User: How does a small binder hold on to a helical surface where histidines, lysines and acidic side chains are mixed with hydrophobic ones? The target is the metal-binding protein SmbP from a Candidatus Manganitrophaceae bacterium, and the binder has 79 residues.

Target sequence: MRLNVYIAVATISFFGFSGVGFAGSSMHVDIAKKHCNETVSAGESGLDHGGQGHGGVAVKHFKKMIHEAGECVGHGQGGIDASDASEATKMHGPEAMSLMKEAMSHAKTAVKHGELGHLDVLMGHGKDALALAREGLKHANEMN

Starting binder: SEEEEEEEELSDDDRDEAMEELSELEEEVFRALMRGASDEEIEEALSRLAKFGDENPEFKEQVDKQLKMFRKAWAQQKQ

Predicted complex (target, then binder):
Amino acid sequence: MRLNVYIAVATISFFGFSGVGFAGSSMHVDIAKKHCNETVSAGESGLDHGGQGHGGVAVKHFKKMIHEAGECVGHGQGGIDASDASEATKMHGPEAMSLMKEAMSHAKTAVKHGELGHLDVLMGHGKDALALAREGLKHANEMN
Amino acid sequence: SEEEEEEEELSDDDRDEAMEELSELEEEVFRALMRGASDEEIEEALSRLAKFGDENPEFKEQVDKQLKMFRKAWAQQKQ
Repeated sequence: MRLNVYIAVATISFFGFSGVGFAGSSMHVDIAKKHCNETVSAGESGLDHGGQGHGGVAVKHFKKMIHEAGECVGHGQGGIDASDASEATKMHGPEAMSLMKEAMSHAKTAVKHGELGHLDVLMGHGKDALALAREGLKHANEMN
Repeated sequence: SEEEEEEEELSDDDRDEAMEELSELEEEVFRALMRGASDEEIEEALSRLAKFGDENPEFKEQVDKQLKMFRKAWAQQKQ
């Protein structure tokens, strides 16, 4: 009865991908896409507030951008690595996640400089982060 | 000029903690769905996520989108 592999996961190692539910690669991808979208939205808010001279608020938004990019990449890689990954996910996923990792790196640099009061440096890296996140999202939207 | 948007209600540390809590609640729903947990277990995980969104207004829209996605996936598993 118990069914599935989830008891084994609780005791030894995690194995719940393909033996239990229908929600393998495509569930990972759906979650990733939501977070990839939030990554872009947070970057847009960070640049909007940074452009108004609100450096502290911009930093808060780029911190959210970093968090959401991490979730996007984590679930995106889960979708790529799943045994039932679609051809589209395998084709577009690696590029999407590579671009999001680059976006995250720029967002981290933006936060670092924003915390030092270097608003112009924050804005430069923030713009790069957003451009990369938008391109990453474009590829992520091709995953399924 | 003064920041007027309400999306900045949380302090920096409280926002970081809230983002971590959101990730944990999302993961609970995801894992429950992946292992084919009972309807009761899934509803409880969804309810905890929904409560988080109600208690944290700046994350409410994001939580609502996640709940919609999870309920759609859950309905598809029942088919």

Expert: It has to cover the nonpolar groups while finding partners for the polar ones it buries. Every structure and binding effect here is computed, not measured. Each candidate carries swaps in the binder and is compared with the reference, the best design so far.

User: Is E8D+D16V an upgrade?

Expert: Yes, a large predicted upgrade, and it becomes the reference. In the binder's first helix, E8 rests against target V57, whereas the shorter D8 forms a salt bridge with target K60. In the second helix, V16 gives up a faint contact with target K63. The new charge pair may help, but neither swap is tested alone.

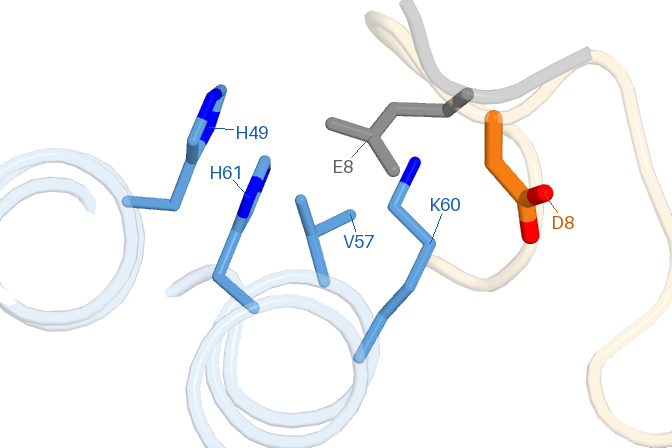
E8D near target H49, V57, K60 and H61, with the old side chain gray, the new one orange and target residues blue. Throughout, dashed lines are the polar contacts of just the one model drawn; the text goes by what most predictions agree on, which may be fewer bonds.

User: Does E2I+M19Q improve on the reference?

Expert: No, it is a steep predicted downgrade. Binder E2 has no steady contact, but M19, in the second helix, lies against target K64 and H67 and hydrogen-bonds to H67 through backbone. A polar glutamine may suit that spot poorly, though the candidate has no reliable pose to check.

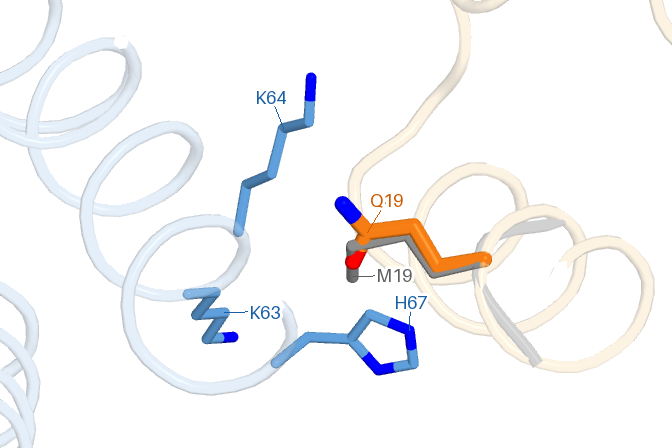
M19Q laid onto the reference pose near target K63, K64 and H67.

User: Does E5T+F70L make it bind better?

Expert: No, predicted binding is far worse, with no dependable placement. Binder E5 only grazes target H54, while F70, in the fourth helix, covers target I31. Leucine may fill that space less well than the ring.

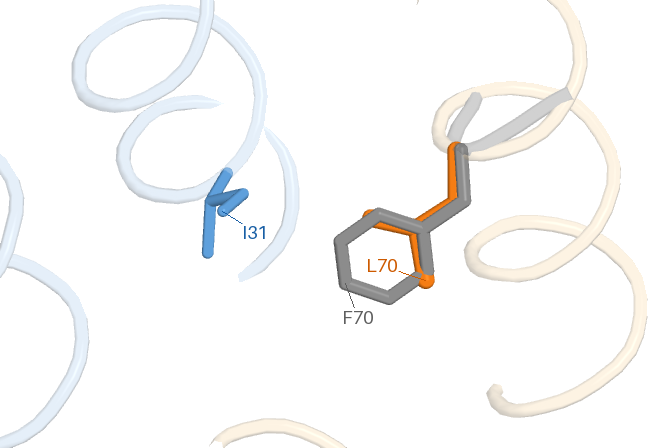
F70L laid onto the reference pose beside target I31.

User: Has binding improved with E2A+Q62E?

Expert: No, it declines sharply in the prediction. Binder position 2 stays out of contact. Q62, in the fourth helix, leans on target E38 and hydrogen-bonds to target K64 and E68. E62 instead puts a negative charge near both glutamates, a likely repulsion, and a new contact between binder M34 and target V20 does not compensate.

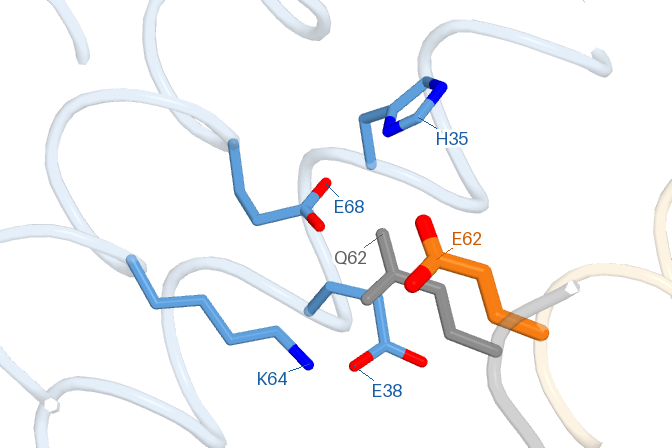
Q62E among target H35, E38, K64 and E68.

User: Might Q62E alone be expected to bind more poorly?

Expert: Yes, much poorer binding is expected, so this swap suffices for a loss. The binder shifts, and E62 finds salt bridges with target K34 and K64, but it remains near target E68, and binder M19 loses its hydrogen bond to target H67. The neutral amide, which both donates and accepts hydrogen bonds, seems better suited to these mixed charges.

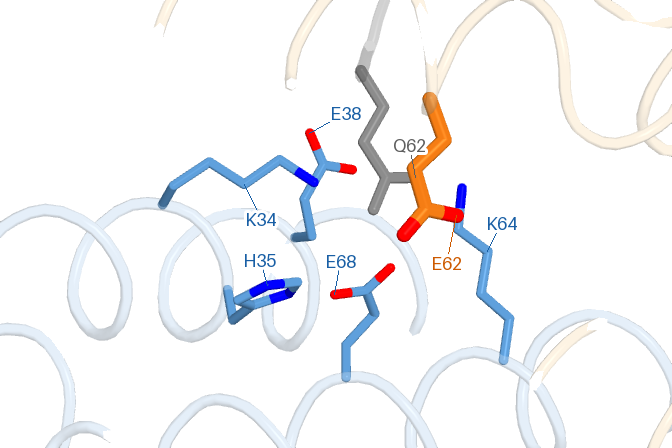
Q62E with target K34, E38, K64 and E68.

User: Is E2N+R31Y bad news for binding?

Expert: Yes, very bad news in the model, which cannot settle on a pose. Neither binder E2 nor R31 has a steady partner on the target, so the contacts do not explain it.

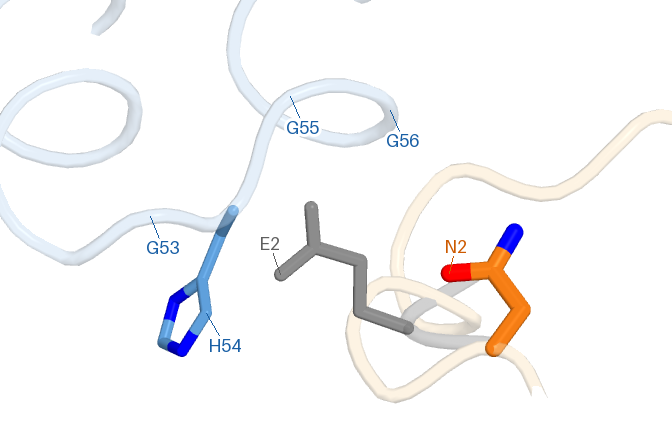
E2N laid onto the reference pose near target G53, H54, G55 and G56.

User: Is D8E+E27P an upgrade?

Expert: No, a large predicted downgrade, without a trustworthy pose. It replaces both the binder aspartate paired with target K60 and the binder glutamate hydrogen-bonded to target H75. Proline also tends to break helices, and here it lands within the second. Either swap could be responsible.

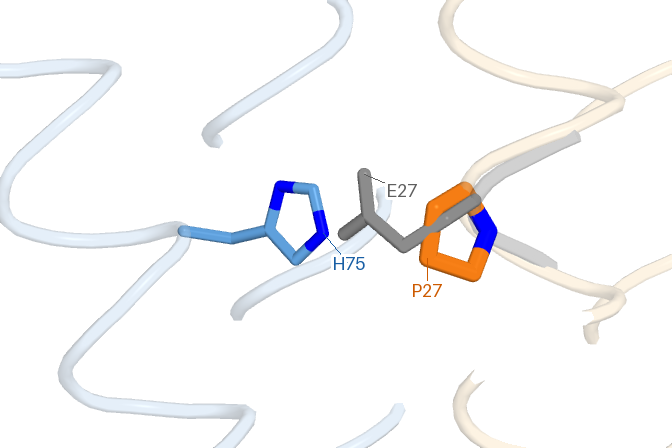
E27P laid onto the reference pose beside target H75.

User: Does E6S+F70L beat the reference?

Expert: No, it is predicted to be far weaker, and its placement is uncertain. Binder E6 has no lasting contact, while F70 covers target I31. Both candidates with F70L fare badly, which suggests the ring matters without isolating it.

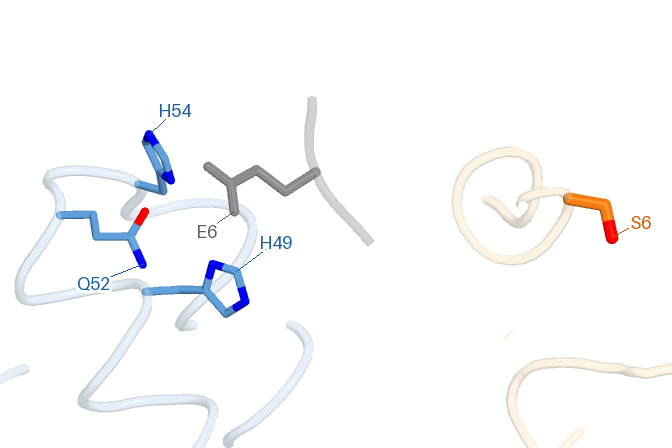
E6S laid onto the reference pose near target H49, Q52 and H54.

User: Does M19L make it bind better?

Expert: No, computed binding drops a long way. Binder L19 still touches target K64 but loses methionine's packing and backbone hydrogen bond with target H67. Binder D12 also moves away from the like-charged target E115, to no evident benefit. In this design, the branched leucine seems not to reach the histidine.

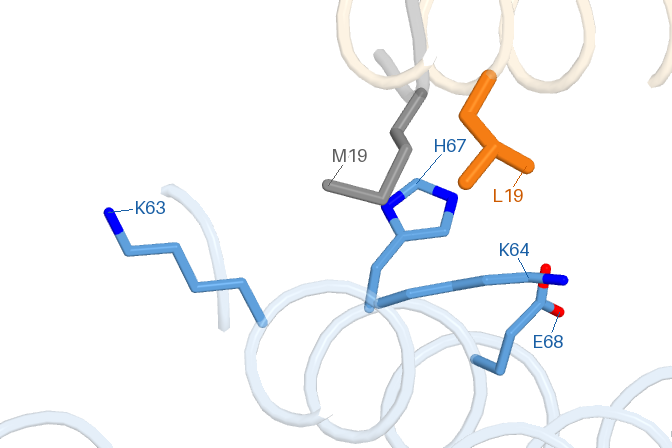
M19L near target K63, K64, H67 and E68.

User: Has binding improved with Q62E+M69L?

Expert: No, the predicted decline is large, and no clear pose emerges. Binder M69, in the fourth helix, spans target D30, I31 and K34. Since Q62E is already costly alone, this says little about leucine at 69.

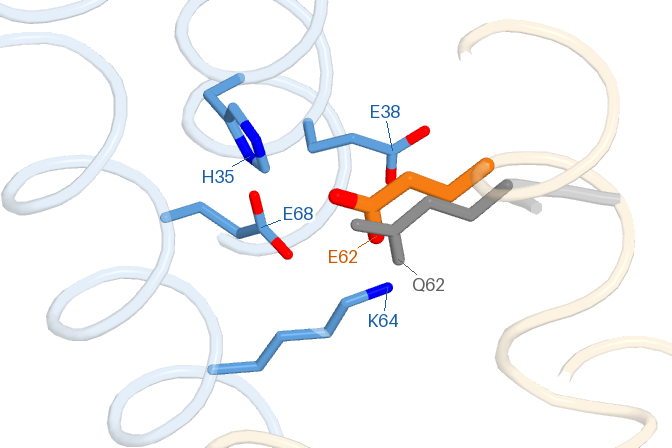
Q62E laid onto the reference pose among target H35, E38, K64 and E68.

User: Might R15L be expected to bind more poorly?

Expert: No, it is expected to bind better, and it becomes the reference. Binder R15, in the second helix, hydrogen-bonds to the backbone of target K60 but brings its positive charge close to that lysine. L15 keeps the packing in a shifted pose. Removing the repulsion probably outweighs losing the bond, and leucine suits lysine's hydrocarbon stem.

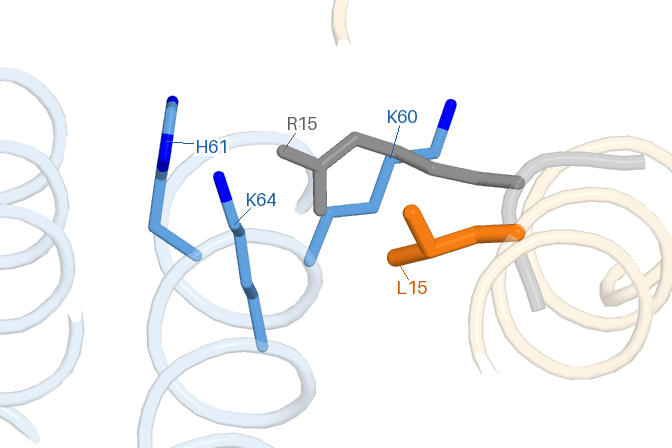
R15L beside target K60, H61 and K64.

User: Is F30Q+R31V bad news?

Expert: Yes, the prediction is much worse and offers no firm pose. Binder F30, in the second helix, nestles among target M27, H28, I31 and H75, while R31 only brushes target I12 and F14. Trading that well-surrounded ring for a polar amide is the likelier cause.

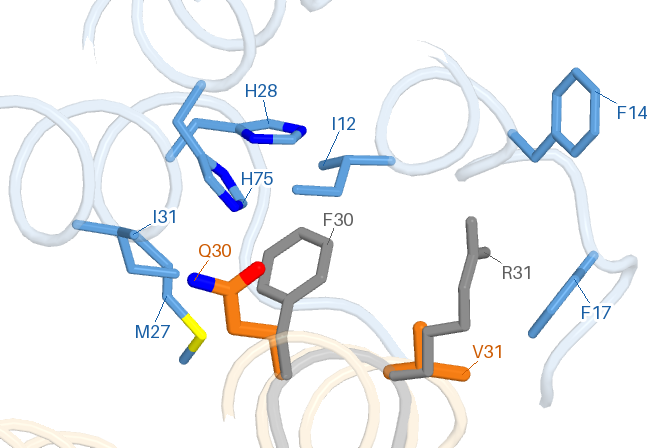
F30Q+R31V laid onto the reference pose near target I12, F14, M27, H28, I31 and H75.

User: Is E26N an upgrade?

Expert: No, a large predicted downgrade. Binder E26 lies against target H35 and hydrogen-bonds to it, despite the nearby target E71. Asparagine removes that like-charge pairing but may be too short for the histidine, and it favors helices less. With no credible pose, both explanations remain inferences.

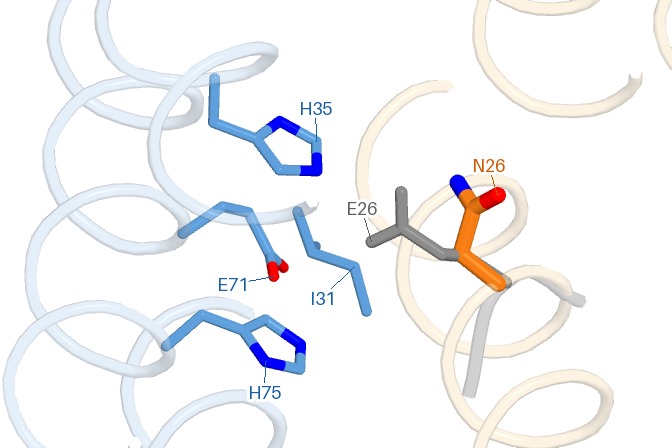
E26N laid onto the reference pose near target I31, H35, E71 and H75.

User: Does E9F+E27K improve on the reference?

Expert: No, it falls far behind in the prediction. Binder F9 finds no steady partner, and K27 loses the glutamate's light touch on target H75. As the pose shifts, binder F30 leaves target H75 and binder D12 stops packing against target K63. The cost may lie in those indirect losses.

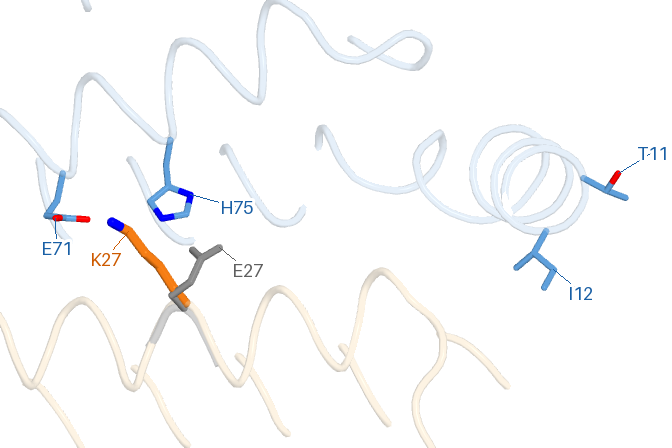
E27K near target T11, I12, E71 and H75.

User: Does E7F+K65G make it bind better?

Expert: Yes, predicted binding goes up, and this becomes the reference. Binder E7 has no steady contact, but with the pose shifted, F7 reaches from the first helix to target K60, H61 and K64. Lysine stems and a histidine make good neighbors for an aromatic ring. Binder position 65 just skims target K34 before and after. F7 is the plausible contributor, though the swaps are not separated.

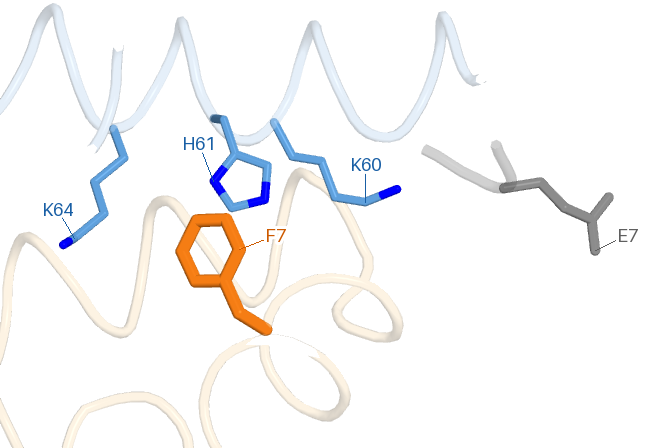
E7F against target K60, H61 and K64, with the old binder laid onto the new pose.

User: Has binding improved with Q77A?

Expert: No, predicted binding is on a par, so the reference stays. Near the end of the binder's fourth helix, both glutamine and alanine touch target F22, suggesting that the amide adds little.

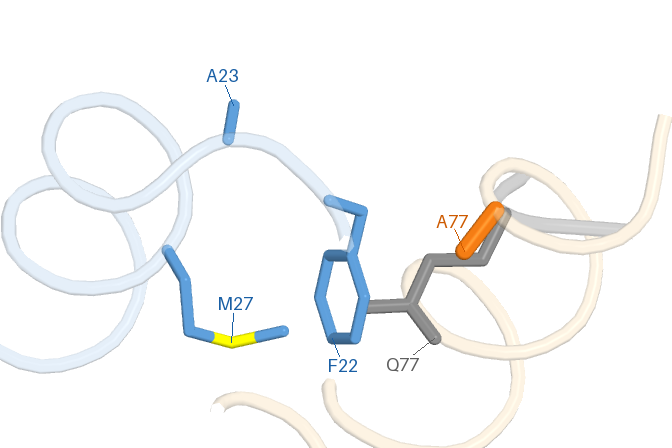
Q77A near target F22, A23 and M27.

User: Might Q62Y be expected to bind more poorly?

Expert: Yes, far more poorly, with no convincing pose. Tyrosine is neutral, so avoiding a negative charge is not enough. Its ring may be too bulky for the spot where binder Q62 fits among target E38, K64 and E68.

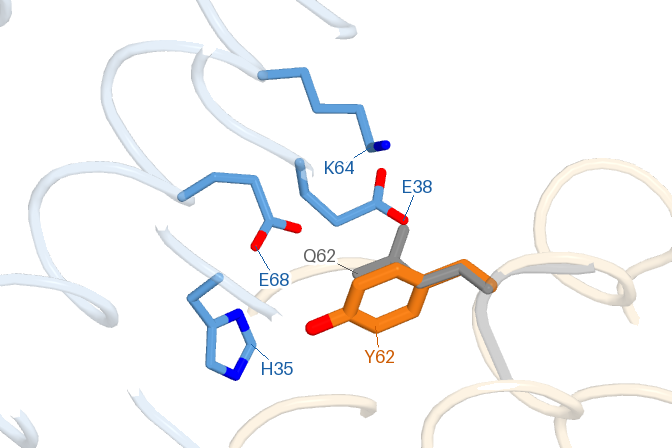
Q62Y laid onto the reference pose among target H35, E38, K64 and E68.

User: Is M19L+Q77A bad news?

Expert: No, neither good nor bad in the prediction, and the reference stays. Binder L19 again lacks the backbone hydrogen bond, but now packs against both target K64 and H67. Binder A77 keeps target F22, binder A73 joins it, and binder L33 loses target M27. Keeping contact with H67 may explain why leucine is tolerated here, though both the reference and the accompanying swap differ from before.

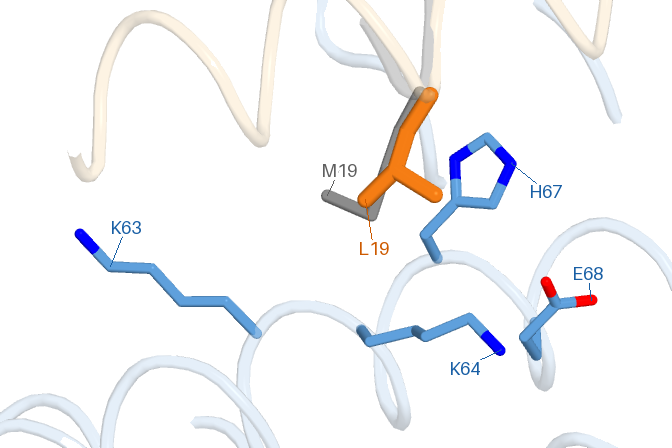
M19L with target K63, K64, H67 and E68.

User: Which design comes out best, and what does this target want?

Expert: The best carries E8D, D16V, R15L, E7F and K65G. It is predicted to bind far better than the start, with a confidently modelled interface.

Final binder: SEEEEEFDELSDDDLVEAMEELSELEEEVFRALMRGASDEEIEEALSRLAKFGDENPEFKEQVDGQLKMFRKAWAQQKQ

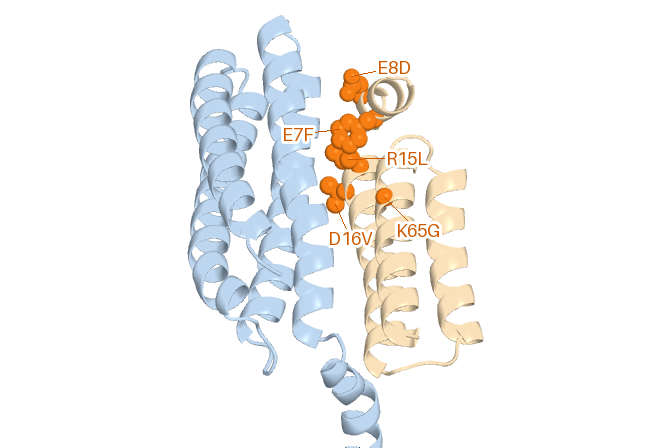
The whole final complex, with the target pale blue, the binder pale orange and side chains that differ from the start as orange spheres.

The predictions favor hydrophobic cover around target M27 and I31, supplied by binder F30, L33, M34, M69 and F70, with the rings best left in place. Along target K60, H61 and K64, they favor nonpolar groups, as with binder F7 and L15. Binder position 19 seems to need a nonpolar side chain that reaches target H67, and methionine does so more consistently than leucine.

The favored polar contacts look particular about size and charge: binder Q62 between target K64 and E68, and binder E26 at target H35. In the final pose, binder D8 hydrogen-bonds to target H49 and H61 instead of pairing with K60, while binder D12 forms a salt bridge with target K63. Binder position 77 tolerates alanine.

The predictions argue against glutamate or tyrosine at binder position 62, asparagine at 26 and a positive charge at 15. Proline within the second helix is suspect too, and even swaps with no steady target contact cannot be assumed harmless.